# Minibinder design against a tail terminator

The target is a tail terminator protein, or possibly one domain of it. Its binding site combines strands, loops and a stretch of helix.

Target sequence: MSTVTLAAQAIAKAALTGVPVSSIVTNDPARFVRITRIGGPRERFLDRARILVECYGSKPSGSPDTGWSETAATTLADAFQAASSGGPWAGLWVTDWSPDSLSDYANPDYPKHARFQFTGTLFVLRS

Starting minibinder, 65 residues: SIEVYEEYFEVAYLSAKESKREGPAAYAFMKEVMRDQFSKQGVPEEEHEALIEELKERVMAKLAQ

Folding the sequences together gives this model.
């Protein structure tokens, strides 16, 4: 289990009130966020964790909600950029966020949801 | 040991500066981080400021070389 994903989840939960955020998706809520670590080096005192953030949205009608998903993704990207101005997050201190990419990319395993996803490096102090 | 805290302070300070914090803001961030670390390690609260100032002096002297 990556402690950095706990910090990232805390940041995301603060930015998107009432939206489930986890590294493992259960059920199929209309709106949810998945955060996973996809790489990055872990140094003695600094974790330079590359994370993937996926924002899934569906309408009450059961069709993809691309508007919400994109808004959620941009909201979270801004929250990660701002994270080092606050904290701690889940007991961890974030020093920086380095954005990488953002894409509209449907997941065929979730046909009722739109998915906007982004990657970046979250810099987290380790002790 | 003070050497471990010094290395930690250095890493945290330099990483905070990469986020475009200016020196005073980076130091303010570092004070919060170090107070948190000292509390977690059971260091008495009345000792925190003096330790932080000692670490700042050591790290700034090292970085000036």
């Amino acid at each position: 289990m990556s402690t950095v994903t706990l910090a990232a989840q805390a940041i995301a939960k603060a930015a998107l009130t009432g939206v489930p955020v986890s590294s493992i998706v259960t059920n199929d809520p209309a709106r949810f966020v998945r955060i996973t670590r996809i790489g990055g080096p872990r140094e003695r005192f600094l974790d330079r964790a590359r994370i993937l953030v996926e924002c899934y949205g569906s309408k009450p009608s059961g069709s993809p909600d691309t508007g919400w998903s994109e808004t959620a993704a941009t909201t979270l990207a801004d929250a990660f950029q701002a994270a080092s101005s606050g904290g701690p997050w889940a007991g961890l201190w974030v020093t920086d966020w380095s954005p990488d990419s953002l894409s509209d990319y449907a997941n065929p395993d979730y046909p009722k949801h739109a998915r906007f996803q982004f990657t970046g490096t979250l810099f987290v102090l380790r002790s | 040991s003070i050497e471990v805290y010094e290395e930690y302070f250095e890493v945290a300070y330099l990483s905070a500066k990469e986020s475009k914090r200016e020196g005073p803001a980076a130091y303010a961030f570092m004070k919060e981080v170090m107070r948190d670390q000292f509390s977690k390690q059971g260091v008495p609260e009345e000792e925190h400021e003096a330790l932080i100032e000692e670490l700042k002096e050591r790290v700034m002297a090292k970085l000036a070389q």

All structures, and all judgments of stronger, weaker or unchanged binding, come from computation rather than measurement.

The binder's first helix lies against target Arg44, Phe45, Leu46, Thr95 and Leu125. The following loop reaches target Ser84 and Asp96, and the second helix covers target Trp93. Each trial makes swaps in the parent sequence, the best design so far, and only an improvement is carried forward.

## Trial 1: p.Arg21His/p.Phe29Leu

With p.Arg21His/p.Phe29Leu, the modelled interaction gets weaker. Histidine in the binder loop loses arginine's hydrogen bond to the target Ser84 backbone. Binder Leu29 still meets target Trp93 and Thr95, but without an aromatic face. Either change could outweigh the polar contacts gained elsewhere.

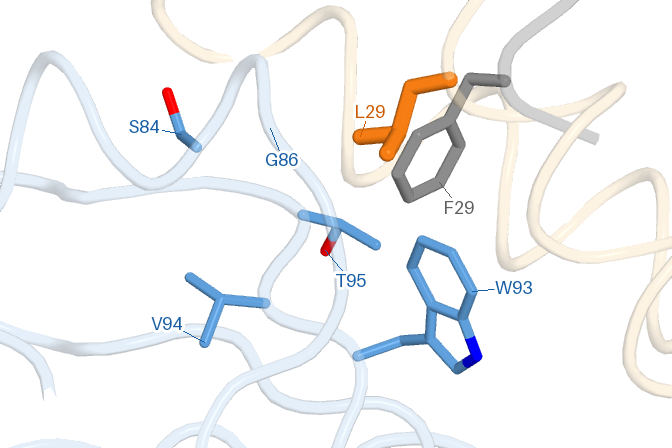
Binder p.Phe29Leu near target Trp93 and Thr95, with the old side chain gray, the new one orange and target residues blue. Here and below, any dashes link polar atoms that lie close in one sampled model; a bond that most other predictions lack is treated as absent in the text.

## Trial 2: p.Glu7Lys/p.Tyr8Arg

The swaps p.Glu7Lys/p.Tyr8Arg make the modelled interaction much weaker. No reliable pose emerges. Binder Glu7 normally forms a salt bridge with target Arg44, while Tyr8 covers target Phe45 and Leu125, so positive charges plausibly suit neither spot.

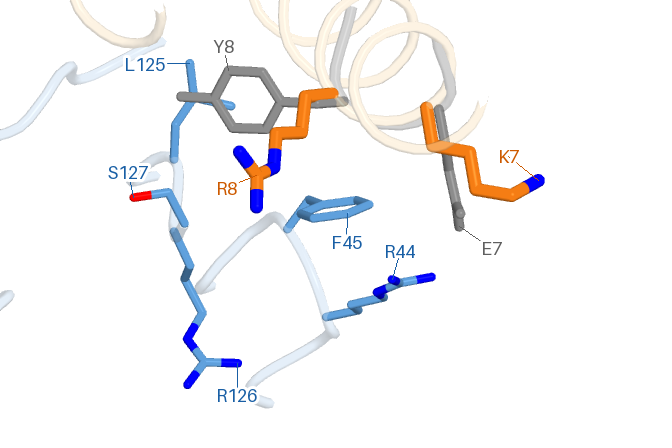
Binder p.Glu7Lys/p.Tyr8Arg overlaid on the parent pose, near target Arg44, Phe45 and Leu125.

## Trial 3: p.Val11Ala/p.Ser15Asp

After p.Val11Ala/p.Ser15Asp, the modelled interaction is far weaker. The binder's placement is uncertain. Alanine presumably offers target Phe45 less surface, and aspartate would bring a charge beside nonpolar target Leu46.

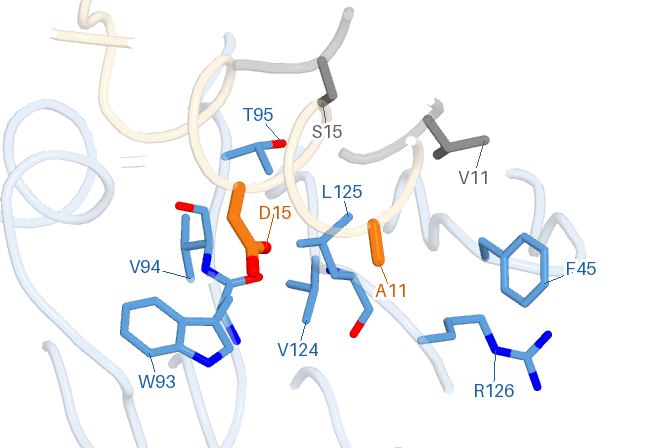
Binder p.Val11Ala/p.Ser15Asp overlaid on the parent pose, near target Phe45 and Thr95.

## Trial 4: p.Glu7Val/p.Tyr8Phe

The pair p.Glu7Val/p.Tyr8Phe greatly weakens the modelled interaction. Valine cannot form the salt bridge to target Arg44, whereas phenylalanine removes only a hydroxyl. That casts suspicion on valine, though there is no dependable pose to inspect.

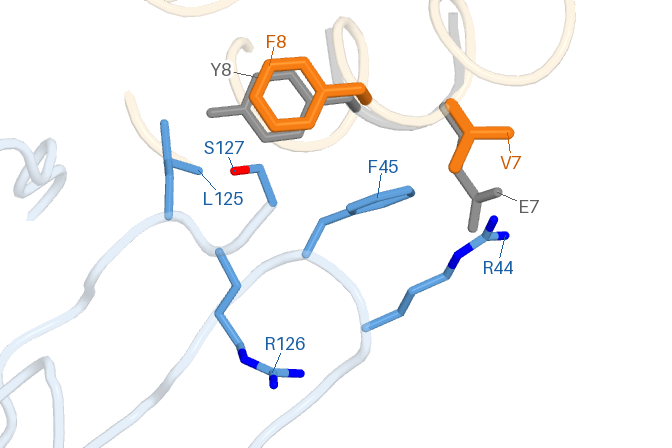
Binder p.Glu7Val/p.Tyr8Phe overlaid on the parent pose, near target Arg44 and Phe45.

## Trial 5: p.Phe9Tyr/p.Ser19Lys

With p.Phe9Tyr/p.Ser19Lys, the modelled interaction gets stronger. Binder position 9 makes no lasting target contact either way. Lys19 stays against target Asp96 but loses serine's hydrogen bond to the target Thr95 backbone, so the contacts do not explain the gain. Both swaps enter the parent sequence.

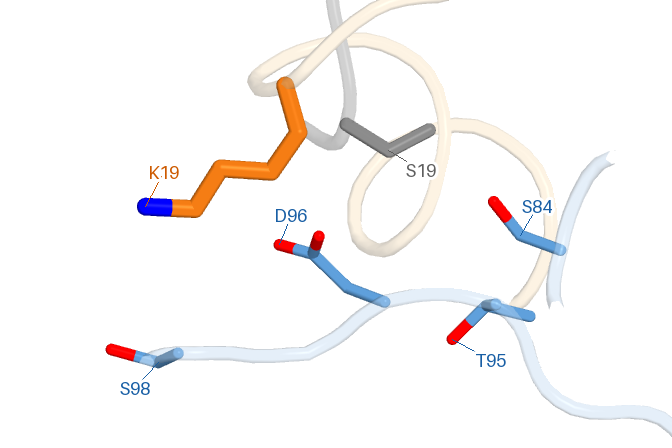
Binder p.Ser19Lys near target Thr95 and Asp96.

## Trial 6: p.Val4Gly/p.Tyr8Thr

Introducing p.Val4Gly/p.Tyr8Thr leaves the modelled interaction much weaker, with no trustworthy pose. Binder Val4 only grazes the target, but glycine may loosen the first helix. Threonine is probably too short to span target Phe45 and Leu125.

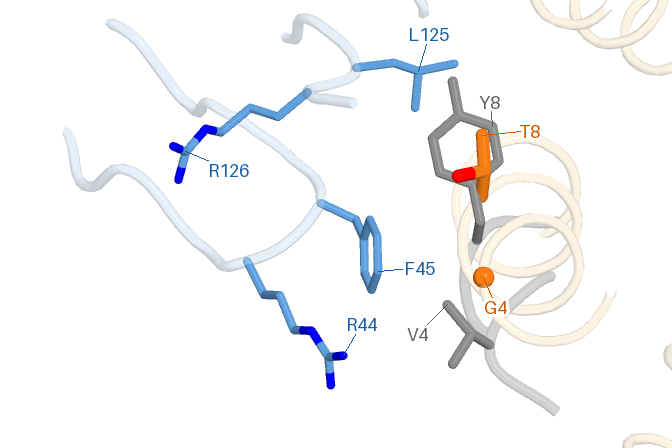
Binder p.Val4Gly/p.Tyr8Thr near target Arg44, Phe45 and Leu125.

## Trial 7: p.Tyr8Lys

On its own, p.Tyr8Lys makes the modelled interaction far weaker. Lysine keeps contact with target Phe45 but loses Leu125, and binder Arg21 releases target Ser84. A broad ring seems to bridge the two hydrophobic residues better than a flexible, charged chain.

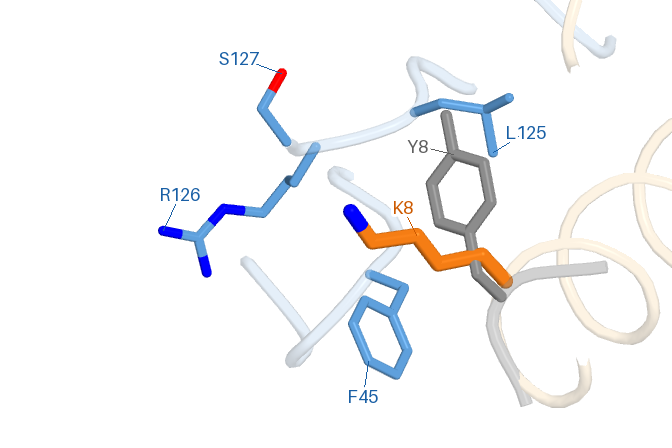
Binder p.Tyr8Lys near target Phe45 and Leu125.

## Trial 8: p.Ser15Ala/p.Lys19Gly

After p.Ser15Ala/p.Lys19Gly, the modelled interaction is about the same. Binder Ala15 rests against target Leu46 and Thr95 without serine's hydrogen bond, and Gly19 only brushes the target. That bond and the lysine side chain both appear dispensable, but the parent sequence stays as it is.

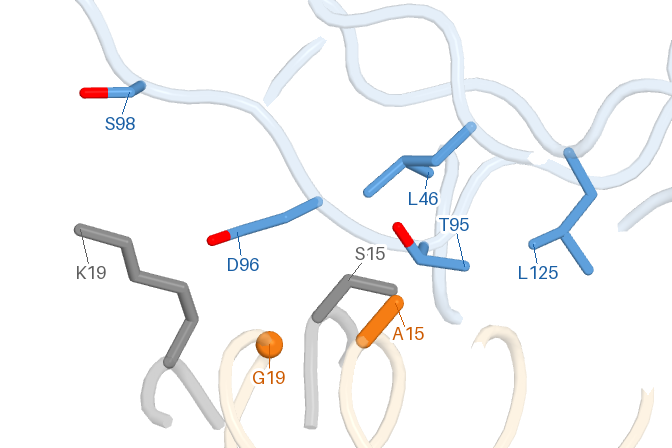
Binder p.Ser15Ala/p.Lys19Gly near target Leu46, Thr95 and Asp96.

## Trial 9: p.Lys17Pro/p.Glu32Ala

The swaps p.Lys17Pro/p.Glu32Ala make the modelled interaction much stronger. Unlike lysine, binder Pro17 settles against target Asp96, while binder Lys19 and Arg21 lose their contacts. Proline may stiffen the loop, and Ala32 keeps touching target Trp93 while shedding a charge and favoring helix. Their contributions cannot be separated, and both join the parent sequence.

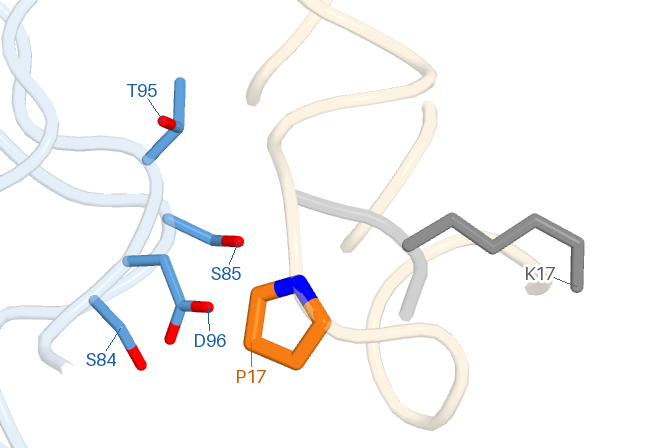
Binder p.Lys17Pro near target Thr95 and Asp96.

## Trial 10: p.Val4Ile/p.Phe29Tyr

With p.Val4Ile/p.Phe29Tyr, the modelled interaction weakens. Binder Ile4 gains packing against target Phe45. Tyr29 keeps target Trp93 and hydrogen-bonds to the Val94 backbone, but trades target Ser85, Gly86 and Thr95 for Ser84. Accommodating the hydroxyl may displace the ring.

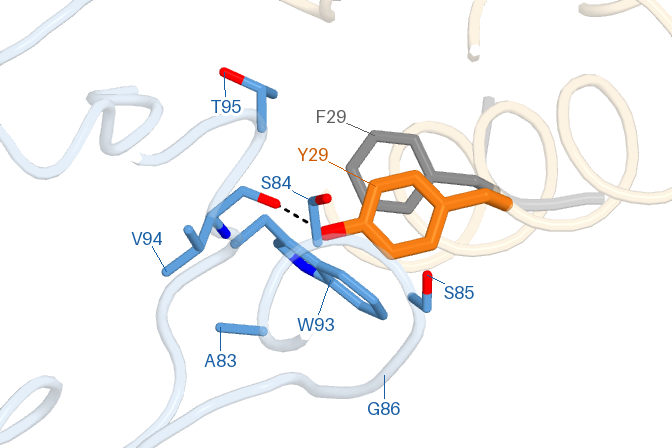
Binder p.Phe29Tyr near target Ser84, Trp93 and Val94.

## Trial 11: p.Lys20Tyr

The single swap p.Lys20Tyr sharply weakens the modelled interaction. In the parent's loop, Lys20 hydrogen-bonds to both backbone and side chain of target Ser84. A rigid ring probably cannot reproduce this, although the variant's pose is unresolved.

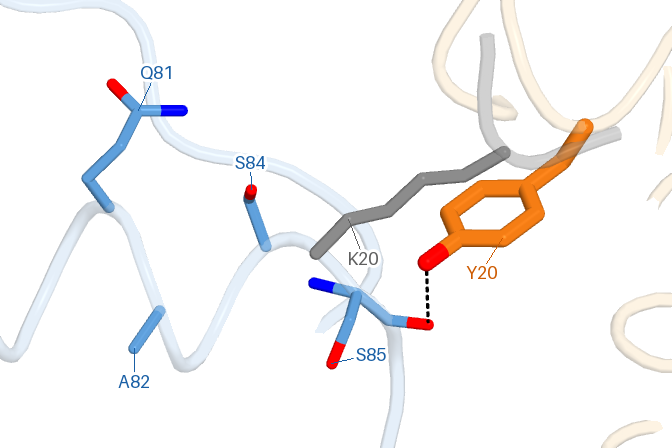
Binder p.Lys20Tyr near target Gln81, Ser84 and Ser85.

## Trial 12: p.Ala12Val/p.Ser15Asn

Under p.Ala12Val/p.Ser15Asn, the modelled interaction becomes far weaker. Binder Val12 still touches target Leu125, but binder Tyr8 no longer does. Asn15 bonds to target Thr95 through its backbone instead of its side chain, and Pro17 leaves target Asp96. The added bulk may push the first helix out of position.

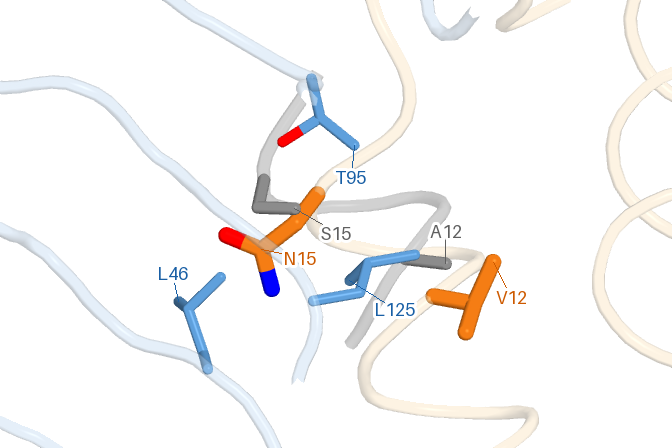
Binder p.Ala12Val/p.Ser15Asn near target Leu46, Thr95 and Leu125.

## Trial 13: p.Val4Asp

The swap p.Val4Asp leaves the modelled interaction essentially unchanged. Aspartate turns a glancing contact into a salt bridge with target Arg44. At the interface edge, competition from water may cancel the benefit. The swap is not kept.

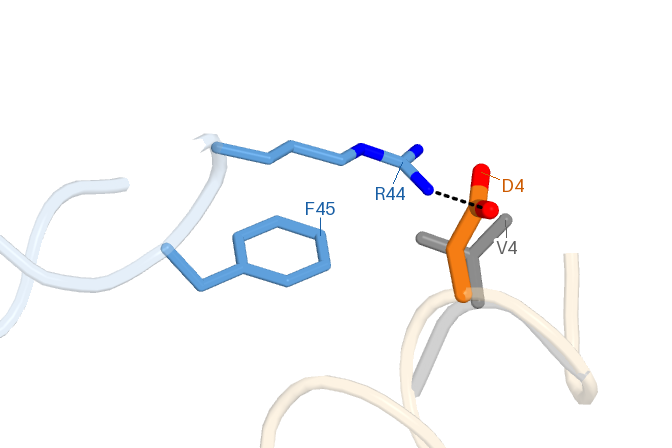
Binder p.Val4Asp near target Arg44 and Phe45.

## Trial 14: p.Val11Tyr/p.Lys20Ser

Combining p.Val11Tyr/p.Lys20Ser gives a much weaker modelled interaction. Binder Ser20 loses lysine's hydrogen bonds to target Ser84. Tyr11 still meets target Phe45, but binder Tyr8 slips off target Leu125. Lost reach and crowding could both contribute.

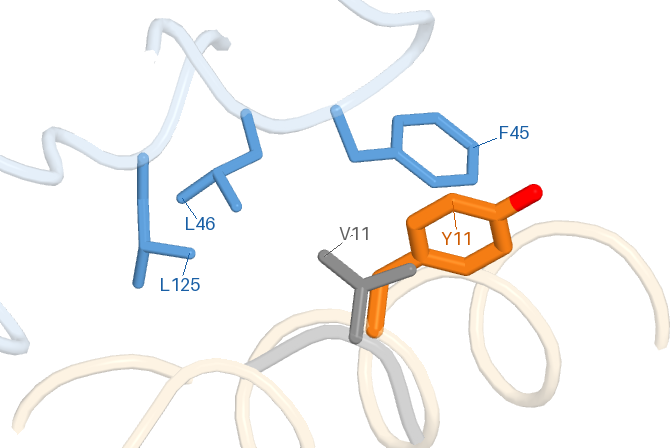
Binder p.Val11Tyr near target Phe45, Leu46 and Leu125.

## Trial 15: p.Ala16Arg

With p.Ala16Arg, the modelled interaction grows stronger. Alanine in this loop position hardly reaches the target, whereas arginine lies along target Thr95 and hydrogen-bonds to the Ser84 backbone. Binder Lys20 also gains bonds to target Gln81 and Ser85. Long hydrogen-bond donors appear to suit this oxygen-rich patch, and Arg16 joins the parent sequence.

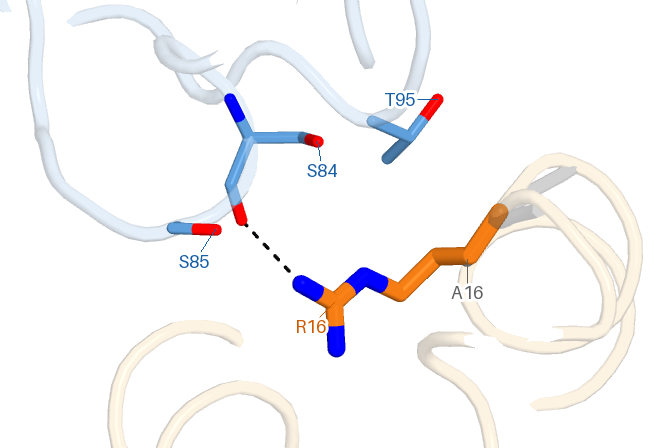
Binder p.Ala16Arg near target Ser84, Ser85 and Thr95.

## Trial 16: p.Pro17Ile/p.Phe29Gln

The pair p.Pro17Ile/p.Phe29Gln makes the modelled interaction far weaker. The binder cannot be placed reliably. Isoleucine removes proline's constraint beside target Asp96, and glutamine replaces the ring against target Trp93 and Thr95 with a polar group. Either could be costly.

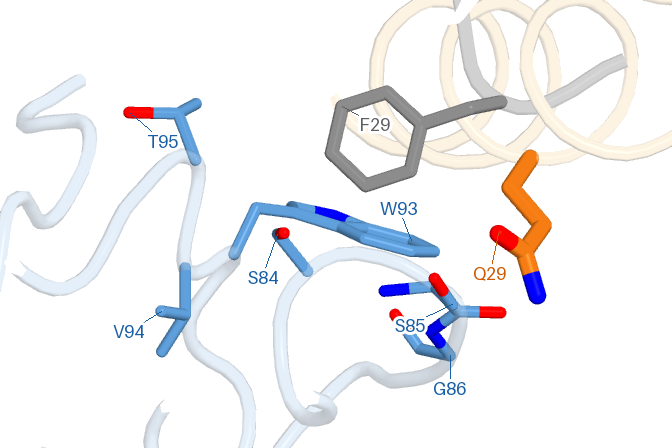
Binder p.Phe29Gln overlaid on the parent pose, near target Trp93 and Thr95.

## Trial 17: p.Tyr8Phe/p.Gln37Arg

After p.Tyr8Phe/p.Gln37Arg, the modelled interaction holds roughly steady. Binder Phe8 still spans target Phe45 and Leu125, suggesting that the ring matters more than the hydroxyl. In the second helix, Arg37 touches target Phe45 and exchanges a hydrogen bond to target Ser127 for one to the Arg126 backbone. Neither swap is retained.

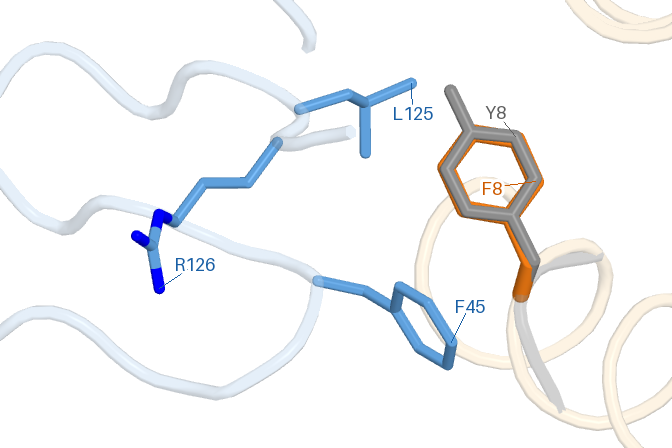
Binder p.Tyr8Phe near target Phe45 and Leu125.

## Trial 18: p.Ser15Tyr/p.Asp36Glu

With p.Ser15Tyr/p.Asp36Glu, the modelled interaction gets much weaker. Binder Glu36 preserves aspartate's contacts with target Trp93. Tyr15 reaches target Arg48, but binder Arg16 loses target Ser84 and Thr95, and Pro17 leaves target Asp96. The large ring plausibly dislodges the neighboring loop.

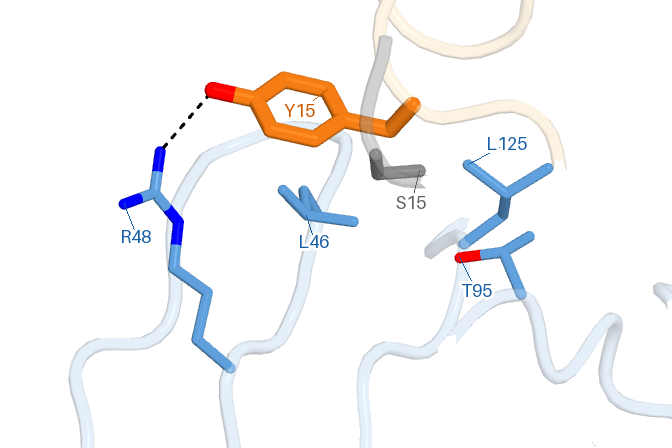
Binder p.Ser15Tyr near target Leu46, Arg48 and Thr95.

## Trial 19: p.Val4Met/p.Arg16Leu

The swaps p.Val4Met/p.Arg16Leu weaken the modelled interaction. Binder Met4, like valine, only skims the target. Leu16 contacts target Ser85 and Thr95 but cannot make arginine's hydrogen bond, and binder Lys20 loses its bonds to target Gln81 and Ser85. These polar losses are the likelier cause.

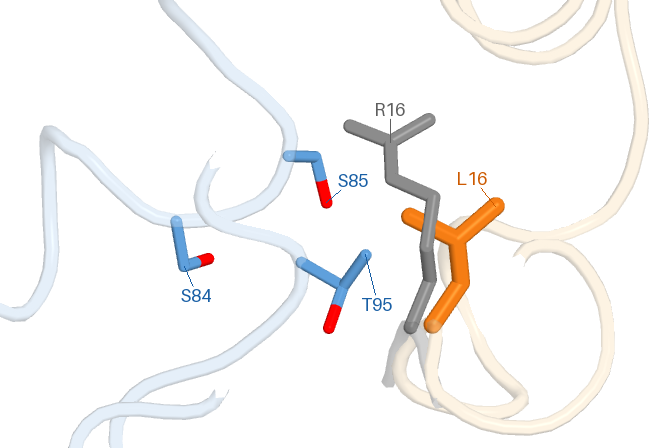
Binder p.Arg16Leu near target Ser84, Ser85 and Thr95.

## What this target wants from a binder

The best design comes from trial 15 and carries p.Phe9Tyr/p.Ala16Arg/p.Lys17Pro/p.Ser19Lys/p.Glu32Ala. Its interface is confidently predicted, and its modelled interaction is much stronger than the starting design's.

Final sequence: SIEVYEEYYEVAYLSRPEKKREGPAAYAFMKAVMRDQFSKQGVPEEEHEALIEELKERVMAKLAQ

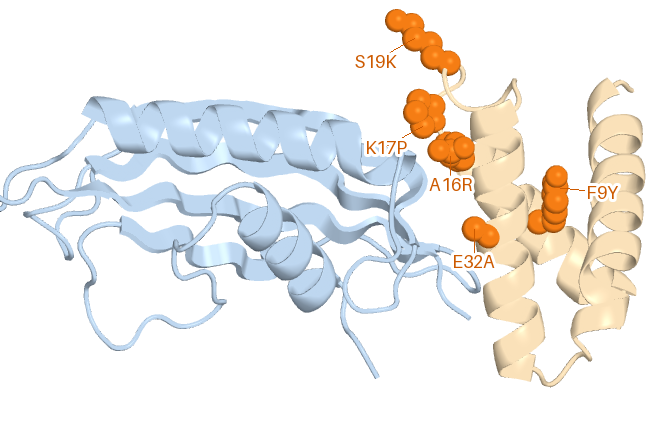
The final complex, with the target pale blue, the binder pale orange and side chains that differ from the start as orange spheres.

Against target Phe45, Leu46 and Leu125, the predictions favor an aromatic ring at binder position 8, compact Val11 and small residues at 12 and 15, with Glu7 pairing with target Arg44. Over target Trp93, they favor binder Phe29, accompanied by Ala32, Val33 and Asp36. Many of these preferences are inferred from paired swaps.

In the binder loop, the predictions favor the long donors Arg16 and Lys20 around target Ser84, each supported by a single swap. Pro17 is favored together with Ala32, while positions 4 and 19 seem to contribute little directly.

The predictions argue against positive charge at binder position 8, loss of the acid at 7, bulk at 11, 12 or 15, polar groups at 29, and short or aromatic residues at 20. An added contact is not expected to help if it displaces the packing and loop bonds that carry the interface.